# Reading the interface between a minibinder and NudL

The target is the Nudix hydrolase domain of NudL, an uncharacterized protein from Yersinia pestis: NRRAAVLIPIICRPEPTLLLTRRADHLRKHAGQVAFPGGKADPDDQSLISTALREAEEEVAIPASVVHVLGKLAPLNSSSGYHVTPIVGLVPANIPFYGNDEEVAGLFEIPLHEALSLSRYHSLDIHREGIN

The starting design is an 85-residue minibinder: GLSPAELVEKAGEEAVEEAKKVKKEVKGMEEEEKEQKKLRVLIKFIIIIVRQLNKAEEEGNEEELEKVKEKASKGAKKALNILLN

In silico complex, binder last:
Amino acid sequence: NRRAAVLIPIICRPEPTLLLTRRADHLRKHAGQVAFPGGKADPDDQSLISTALREAEEEVAIPASVVHVLGKLAPLNSSSGYHVTPIVGLVPANIPFYGNDEEVAGLFEIPLHEALSLSRYHSLDIHREGIN
Amino acid sequence: GLSPAELVEKAGEEAVEEAKKVKKEVKGMEEEEKEQKKLRVLIKFIIIIVRQLNKAEEEGNEEELEKVKEKASKGAKKALNILLN
Repeated sequence: NRRAAVLIPIICRPEPTLLLTRRADHLRKHAGQVAFPGGKADPDDQSLISTALREAEEEVAIPASVVHVLGKLAPLNSSSGYHVTPIVGLVPANIPFYGNDEEVAGLFEIPLHEALSLSRYHSLDIHREGIN
Repeated sequence: GLSPAELVEKAGEEAVEEAKKVKKEVKGMEEEEKEQKKLRVLIKFIIIIVRQLNKAEEEGNEEELEKVKEKASKGAKKALNILLN
């Protein structure tokens, strides 16, 4: 089946932020594409939460054990035919996360407050820009 | 005042009430507009959760920190159930 999950990682700074990746994907729109960490479900994953946490640990070095999961959002369909489930999780600010050079071109953070302002037109924008 | 965990519990109750209102208000709206309104409820609650987590951590109160996490998960689960169903 074509299931995938992403972690929406909220970094618990005094001003909370969303952690985002720039894709290292070599597709036609390589540079600047923004994505949440995540990937395809493996047969061995116990849940889509497990999928999101495993992929985030691989891609951005956030240990699965430090993430406090708040819940899931509605699944979205990617352009590649995957059913993507976003998993909302809190990450302590003292976690030294960094991008896996083989999978991400870079990391950046957007204040959560600003994401609220941007979300009016692009609910879960990430699925349209970067799940592939 | 209320403790960090009590503030998160109260904010979670408010998020649930707002989720119920938003669910009624969005009936008949465009799908994208519905999702925007629902997301605003969650983001406002999450901002409060993070602030209270930081307060509990600054105070060094491990019991309060765990209570904050517990109340956050409970409130988020309830609000998400309403918004997604």

The site on NudL combines strand residues, including Ile10, His68 through Leu73 and Val88, with a helical patch around Leu112 and Leu116 and a loop bearing Cys12, Arg13, Pro14 and Pro16. The binder meets it with helices 2 and 3.

Every structure and every verdict on binding here comes from computation, not from experiment. Each design is compared with the reference, the best variant so far, beginning with the starting sequence.

## 1. What does L80Q do?

Predicted binding is reduced. In the reference, Leu80 on binder helix 3 rests against the target's Gly71. With glutamine, the binder cannot be placed reliably. A polar amide may suit this spot less well than leucine, but there are no trustworthy new contacts to check.

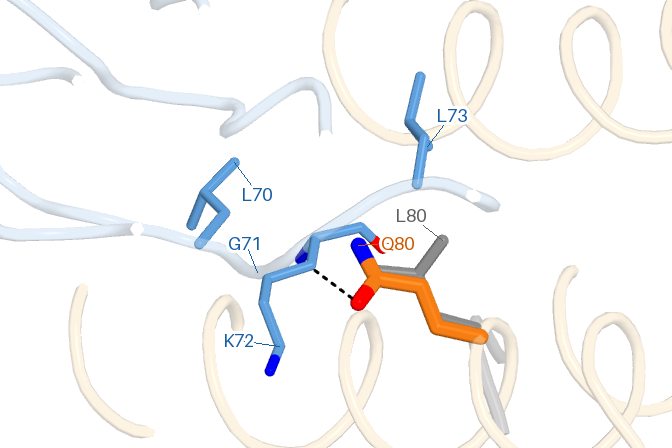
L80Q near target Leu70, Gly71, Lys72 and Leu73, with the old side chain in gray, the new one in orange and the target's residues in blue. Throughout, dashed lines are the polar contacts of just the one model drawn; the text goes by what most predictions agree on, which may be fewer bonds.

## 2. How do L42I and L80Q fare together?

The pair underperforms in silico. Leu42, on binder helix 2, only grazes the target's Leu73, and swapping it for isoleucine does not rescue L80Q. The binding geometry is again uncertain, and the effect of L42I alone is unknown.

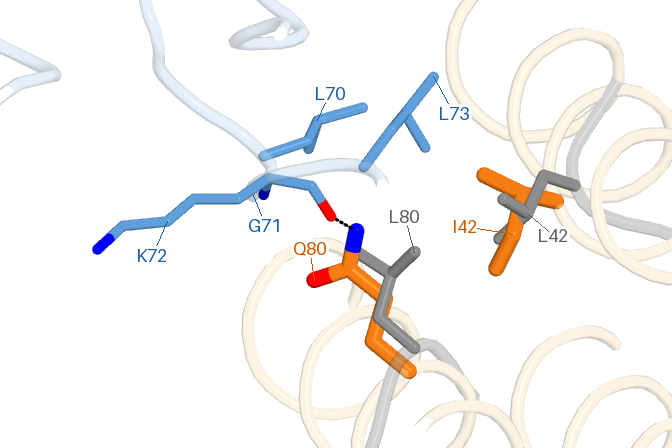
L80Q and L42I, shown with target Leu70 through Leu73.

## 3. What comes of E32W with Q36L?

The calculation disfavors this design. On binder helix 2, Glu32 lightly touches target Tyr121 and Arg128, while Gln36 hydrogen-bonds to target Ser119 and the Arg120 backbone. Leucine's side chain cannot make those bonds, but with simultaneous substitutions and no dependable model of the complex, the cause stays open.

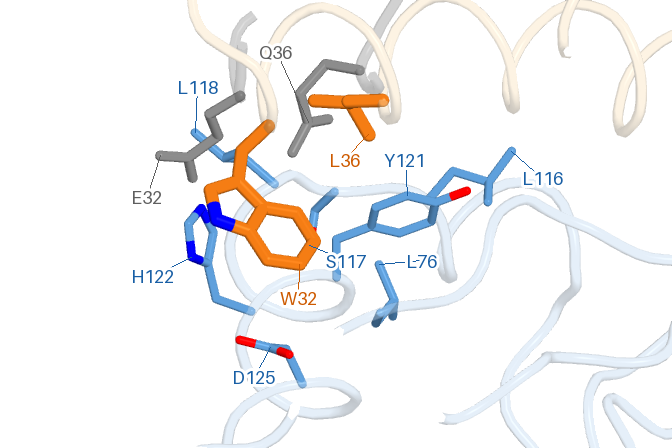
Q36L and E32W, with target residues including Leu116, Ser117 and Tyr121.

## 4. How does S73Y compare?

It underperforms the reference in silico. The binder's Ser73, on helix 3, hydrogen-bonds to target His68. Tyrosine also has a hydroxyl, but holds it much farther out on a bulky ring. Poor fit is plausible, though no clear binding arrangement emerges to confirm it.

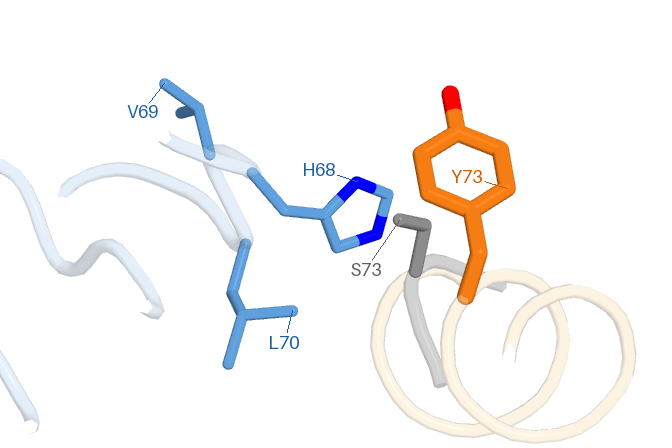
S73Y beside target His68, Val69 and Leu70.

## 5. What is the effect of Q36R?

Predicted binding is greatly improved, and this design becomes the reference. Binder position 36 gives up its hydrogen bonds to target Ser119 and Arg120, and the arginine lies against target Leu116. The binder's Leu39 now packs there too. Arginine has a long hydrocarbon stem beneath its charged tip, so it may help cover this hydrophobic patch while keeping its charge in water.

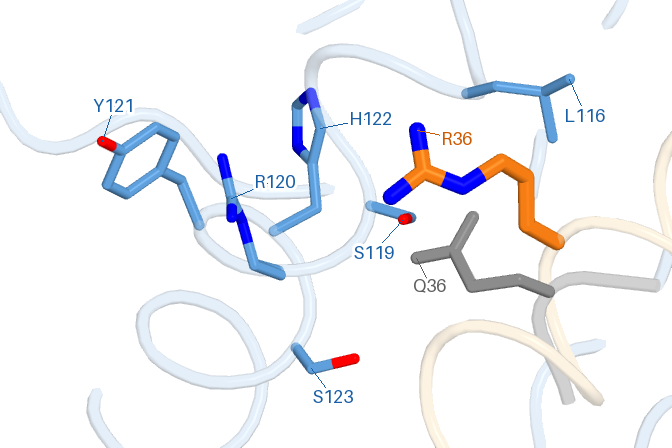
Q36R with target Leu116 and Ser119 through Ser123.

## 6. What happens with L39N and S73L?

The combination is strongly disfavored by the calculation. Binder residue 39 leaves target Leu116 and, as asparagine, merely brushes target Leu73. Binder residue 73 trades its hydrogen bond to target His68 for packing against target Leu70. Either loss could matter, and this design cannot separate them.

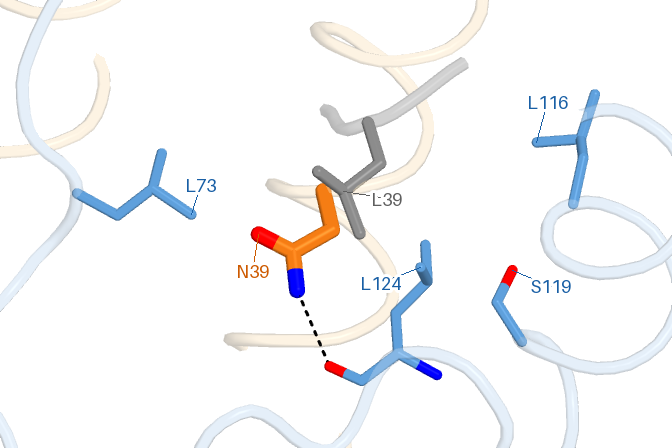
L39N with target Leu73, Leu116, Ser119 and Leu124.

## 7. Where does L80E lead?

Predicted binding is sharply reduced. The binder's Glu80 keeps the contact with target Gly71, and also packs against target Lys72 and hydrogen-bonds to its backbone. However, binder Leu39 loses target Leu116. That loss, or the cost of partly burying a charge, may outweigh the additions. Neither polar replacement tried for Leu80 matches it.

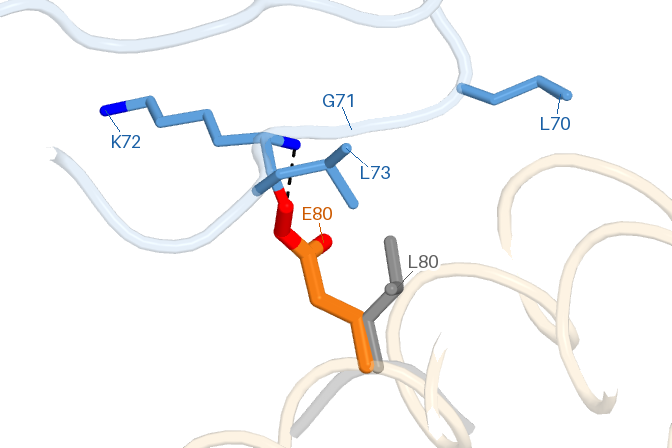
L80E alongside target Leu70 through Leu73.

## 8. What difference does A76F make?

This design underperforms by a wide margin in silico. Ala76, on binder helix 3, touches target Leu70, and phenylalanine reaches Gly71 and Val88 as well. Elsewhere, binder Leu80 shifts from target Gly71 to Leu73, binder Leu84 loses target Leu73, and binder Leu39 loses target Leu116. The ring seems to gain local packing at the expense of the wider fit.

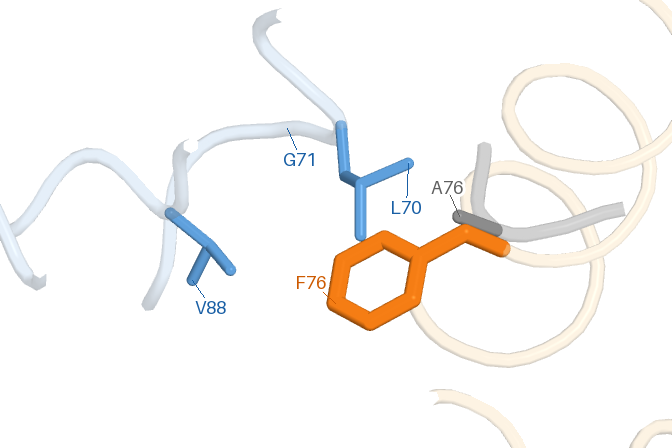
A76F with target Leu70, Gly71 and Val88.

## 9. How do K77N and L84F perform?

The calculation favors the pair, and both join Q36R in the reference. On binder helix 3, Asn77 only skims target Leu70, as lysine did, and Phe84 keeps leucine's contacts with target Leu73 and Ala74. Binder Leu39 loses its packing against target Leu116. These contacts do not explain the gain, and neither substitution can be credited alone.

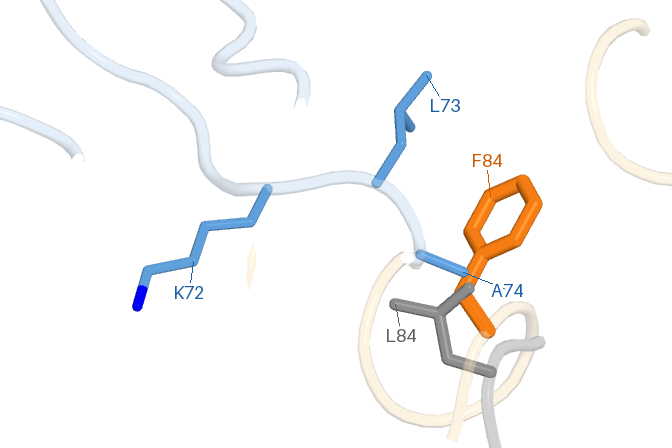
L84F beside target Lys72, Leu73 and Ala74.

## 10. What follows from I43N?

Predicted binding is much reduced. Ile43, on binder helix 2, sits against target Leu112 and Leu116, whereas asparagine contacts Leu112 and His113. Other contacts rearrange: binder Ile46, for example, leaves target Leu70 for Pro16 and Leu90. An amide is probably a poor partner for this leucine-rich patch.

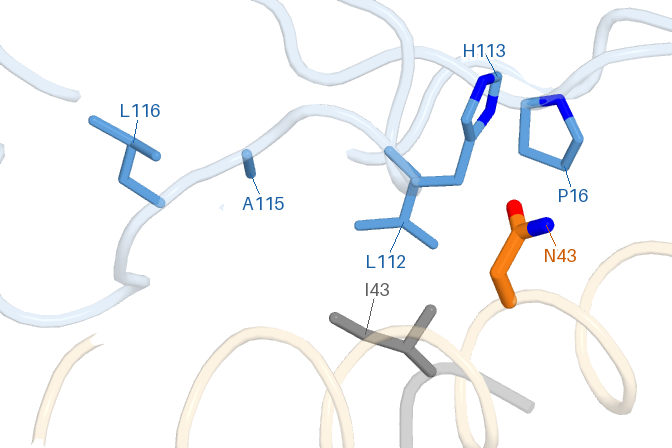
I43N with target residues including Leu112, His113 and Leu116.

## 11. How does A72W turn out?

It is heavily disfavored by the calculation. Ala72, on binder helix 3, makes only glancing contact with target Leu70, and the tryptophan variant has no convincing placement on the target. The ring may simply be too large, since a light contact need not imply spare room.

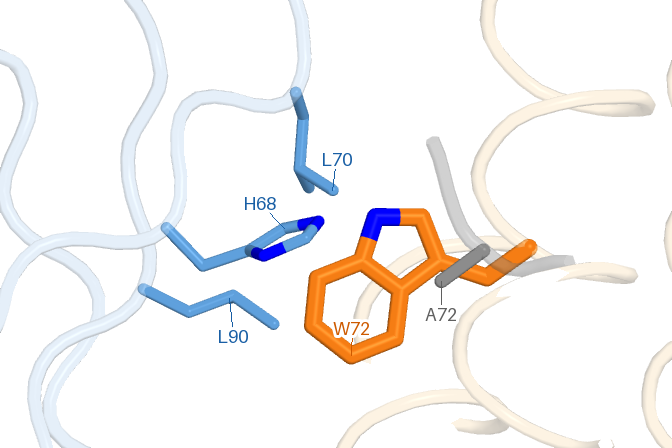
A72W near target His68, Leu70 and Leu90.

## 12. What does A76F do in the current reference?

This time predicted binding is improved, and A76F is carried forward. Binder Phe76 again extends from target Leu70 to Gly71 and Val88. Now binder Ile49 also packs against Leu70, and binder Asn77 hydrogen-bonds to its backbone, although binder Leu80 and Phe84 lose their packing on the target.

Only K77N and L84F distinguish this design from design 8, so one or both change how the ring is received. The Asn77 hydrogen bond is a plausible reason.

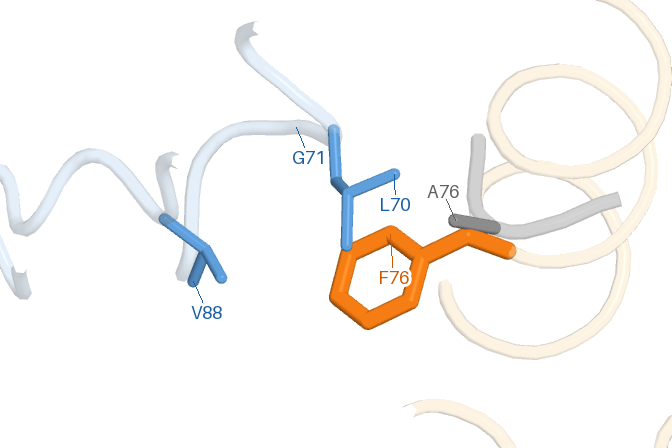
A76F shown against target Leu70, Gly71 and Val88.

## 13. What about R36E with L39I?

Together they underperform badly in silico. Binder Arg36 and Leu39 both contact target Leu116 in the current reference, and so do their replacements, leaving the drop unexplained by contacts. The reversed charge at 36 or the altered branching at 39 could be responsible.

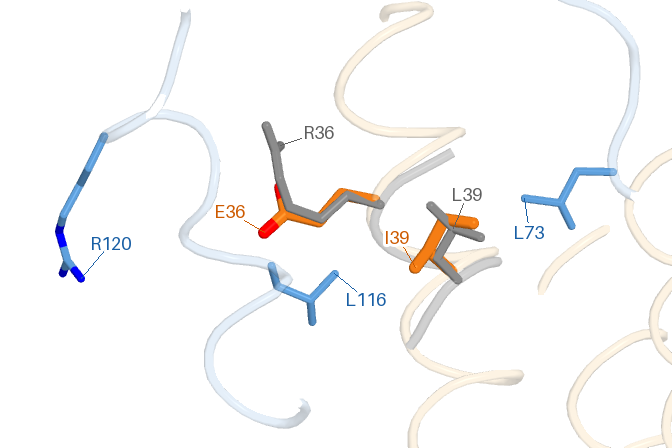
L39I and R36E with target Leu73, Leu116 and Arg120.

## 14. What does L39V change?

Predicted binding is greatly reduced. The binder's Leu39 reaches target Leu116, but valine makes no consistent contact with the target. Both are hydrophobic, which suggests that reach and shape matter here as well.

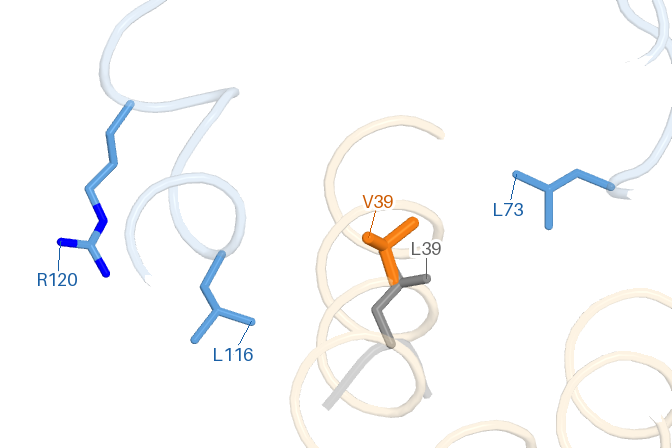
L39V with target Leu73, Leu116 and Arg120.

## 15. How does N54W fare?

The calculation strongly disfavors it. Asn54, on binder helix 2, hydrogen-bonds to the backbone of target Cys12. Tryptophan instead leans on target Arg13 and Pro14. A well-placed polar group appears to serve this loop better than a broad ring.

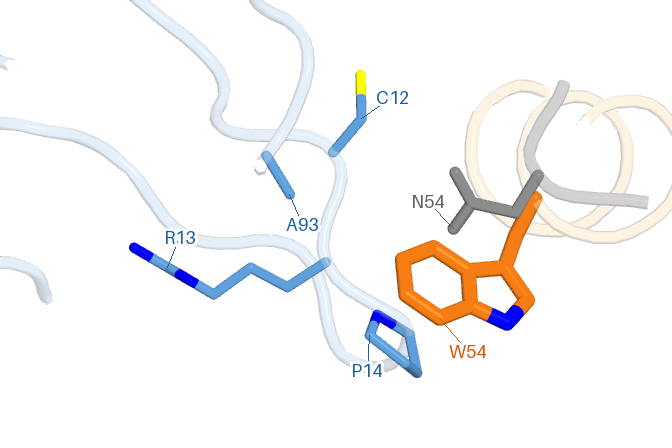
N54W near target Cys12, Arg13 and Pro14.

## 16. What is the result of R40V?

Predicted binding is steeply reduced. On binder helix 2, both Arg40 and valine touch target Leu116, so the contacts offer no clear explanation. Arginine's length or charge may matter, as may valine's weaker tendency to form helices.

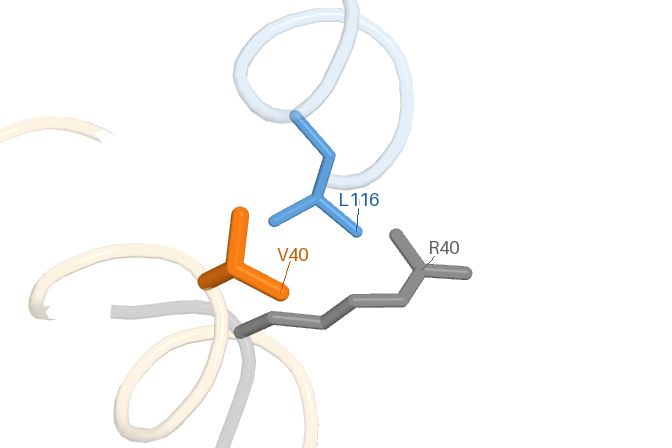
R40V beside target Leu116.

## What this target wants from a binder

The best overall is design 12, which carries Q36R, A76F, K77N and L84F. It far outperforms the start in silico, and its interface is predicted with confidence.

Its sequence is: GLSPAELVEKAGEEAVEEAKKVKKEVKGMEEEEKERKKLRVLIKFIIIIVRQLNKAEEEGNEEELEKVKEKASKGFNKALNILFN

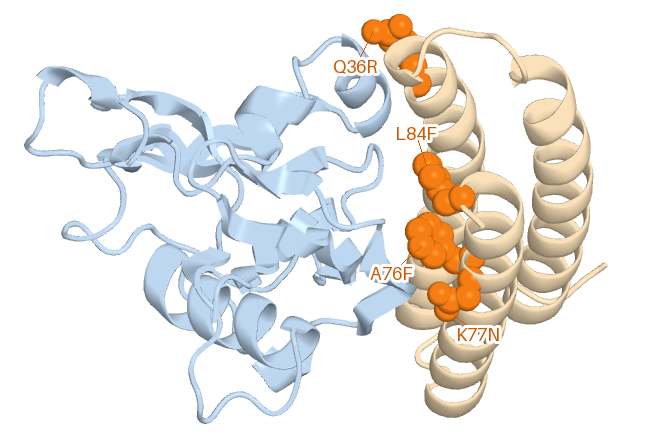
The whole final complex, with the target in pale blue, the binder in pale orange and the side chains that differ from the start as orange spheres.

On binder helix 2, the predictions favor covering target Leu116 with the long side chains of Arg36 and Arg40 and the hydrophobic Leu39 and Ile43. Binder Ile46, Ile49 and Val50 extend this nonpolar face across target Ile10, Leu70, Leu112, Cys12 and Pro16, though they are never varied here. Binder Asn54 supplies a compact amide for the target's Cys12 backbone.

On helix 3, the favored arrangement places binder Lys69 and a small, hydrogen-bonding Ser73 against target His68. Binder Phe76 covers target Leu70, Gly71 and Val88, while Asn77 bonds to the Leu70 backbone. That ring is favored only in the design that also has Asn77 and Phe84, so a substitution is best judged together with its neighbors.

The predictions argue against valine at binder positions 39 or 40, asparagine at 43, and bulky aromatics at 54, 72 or 73. They also disfavor polar replacements at 80, at least while that position touches the target.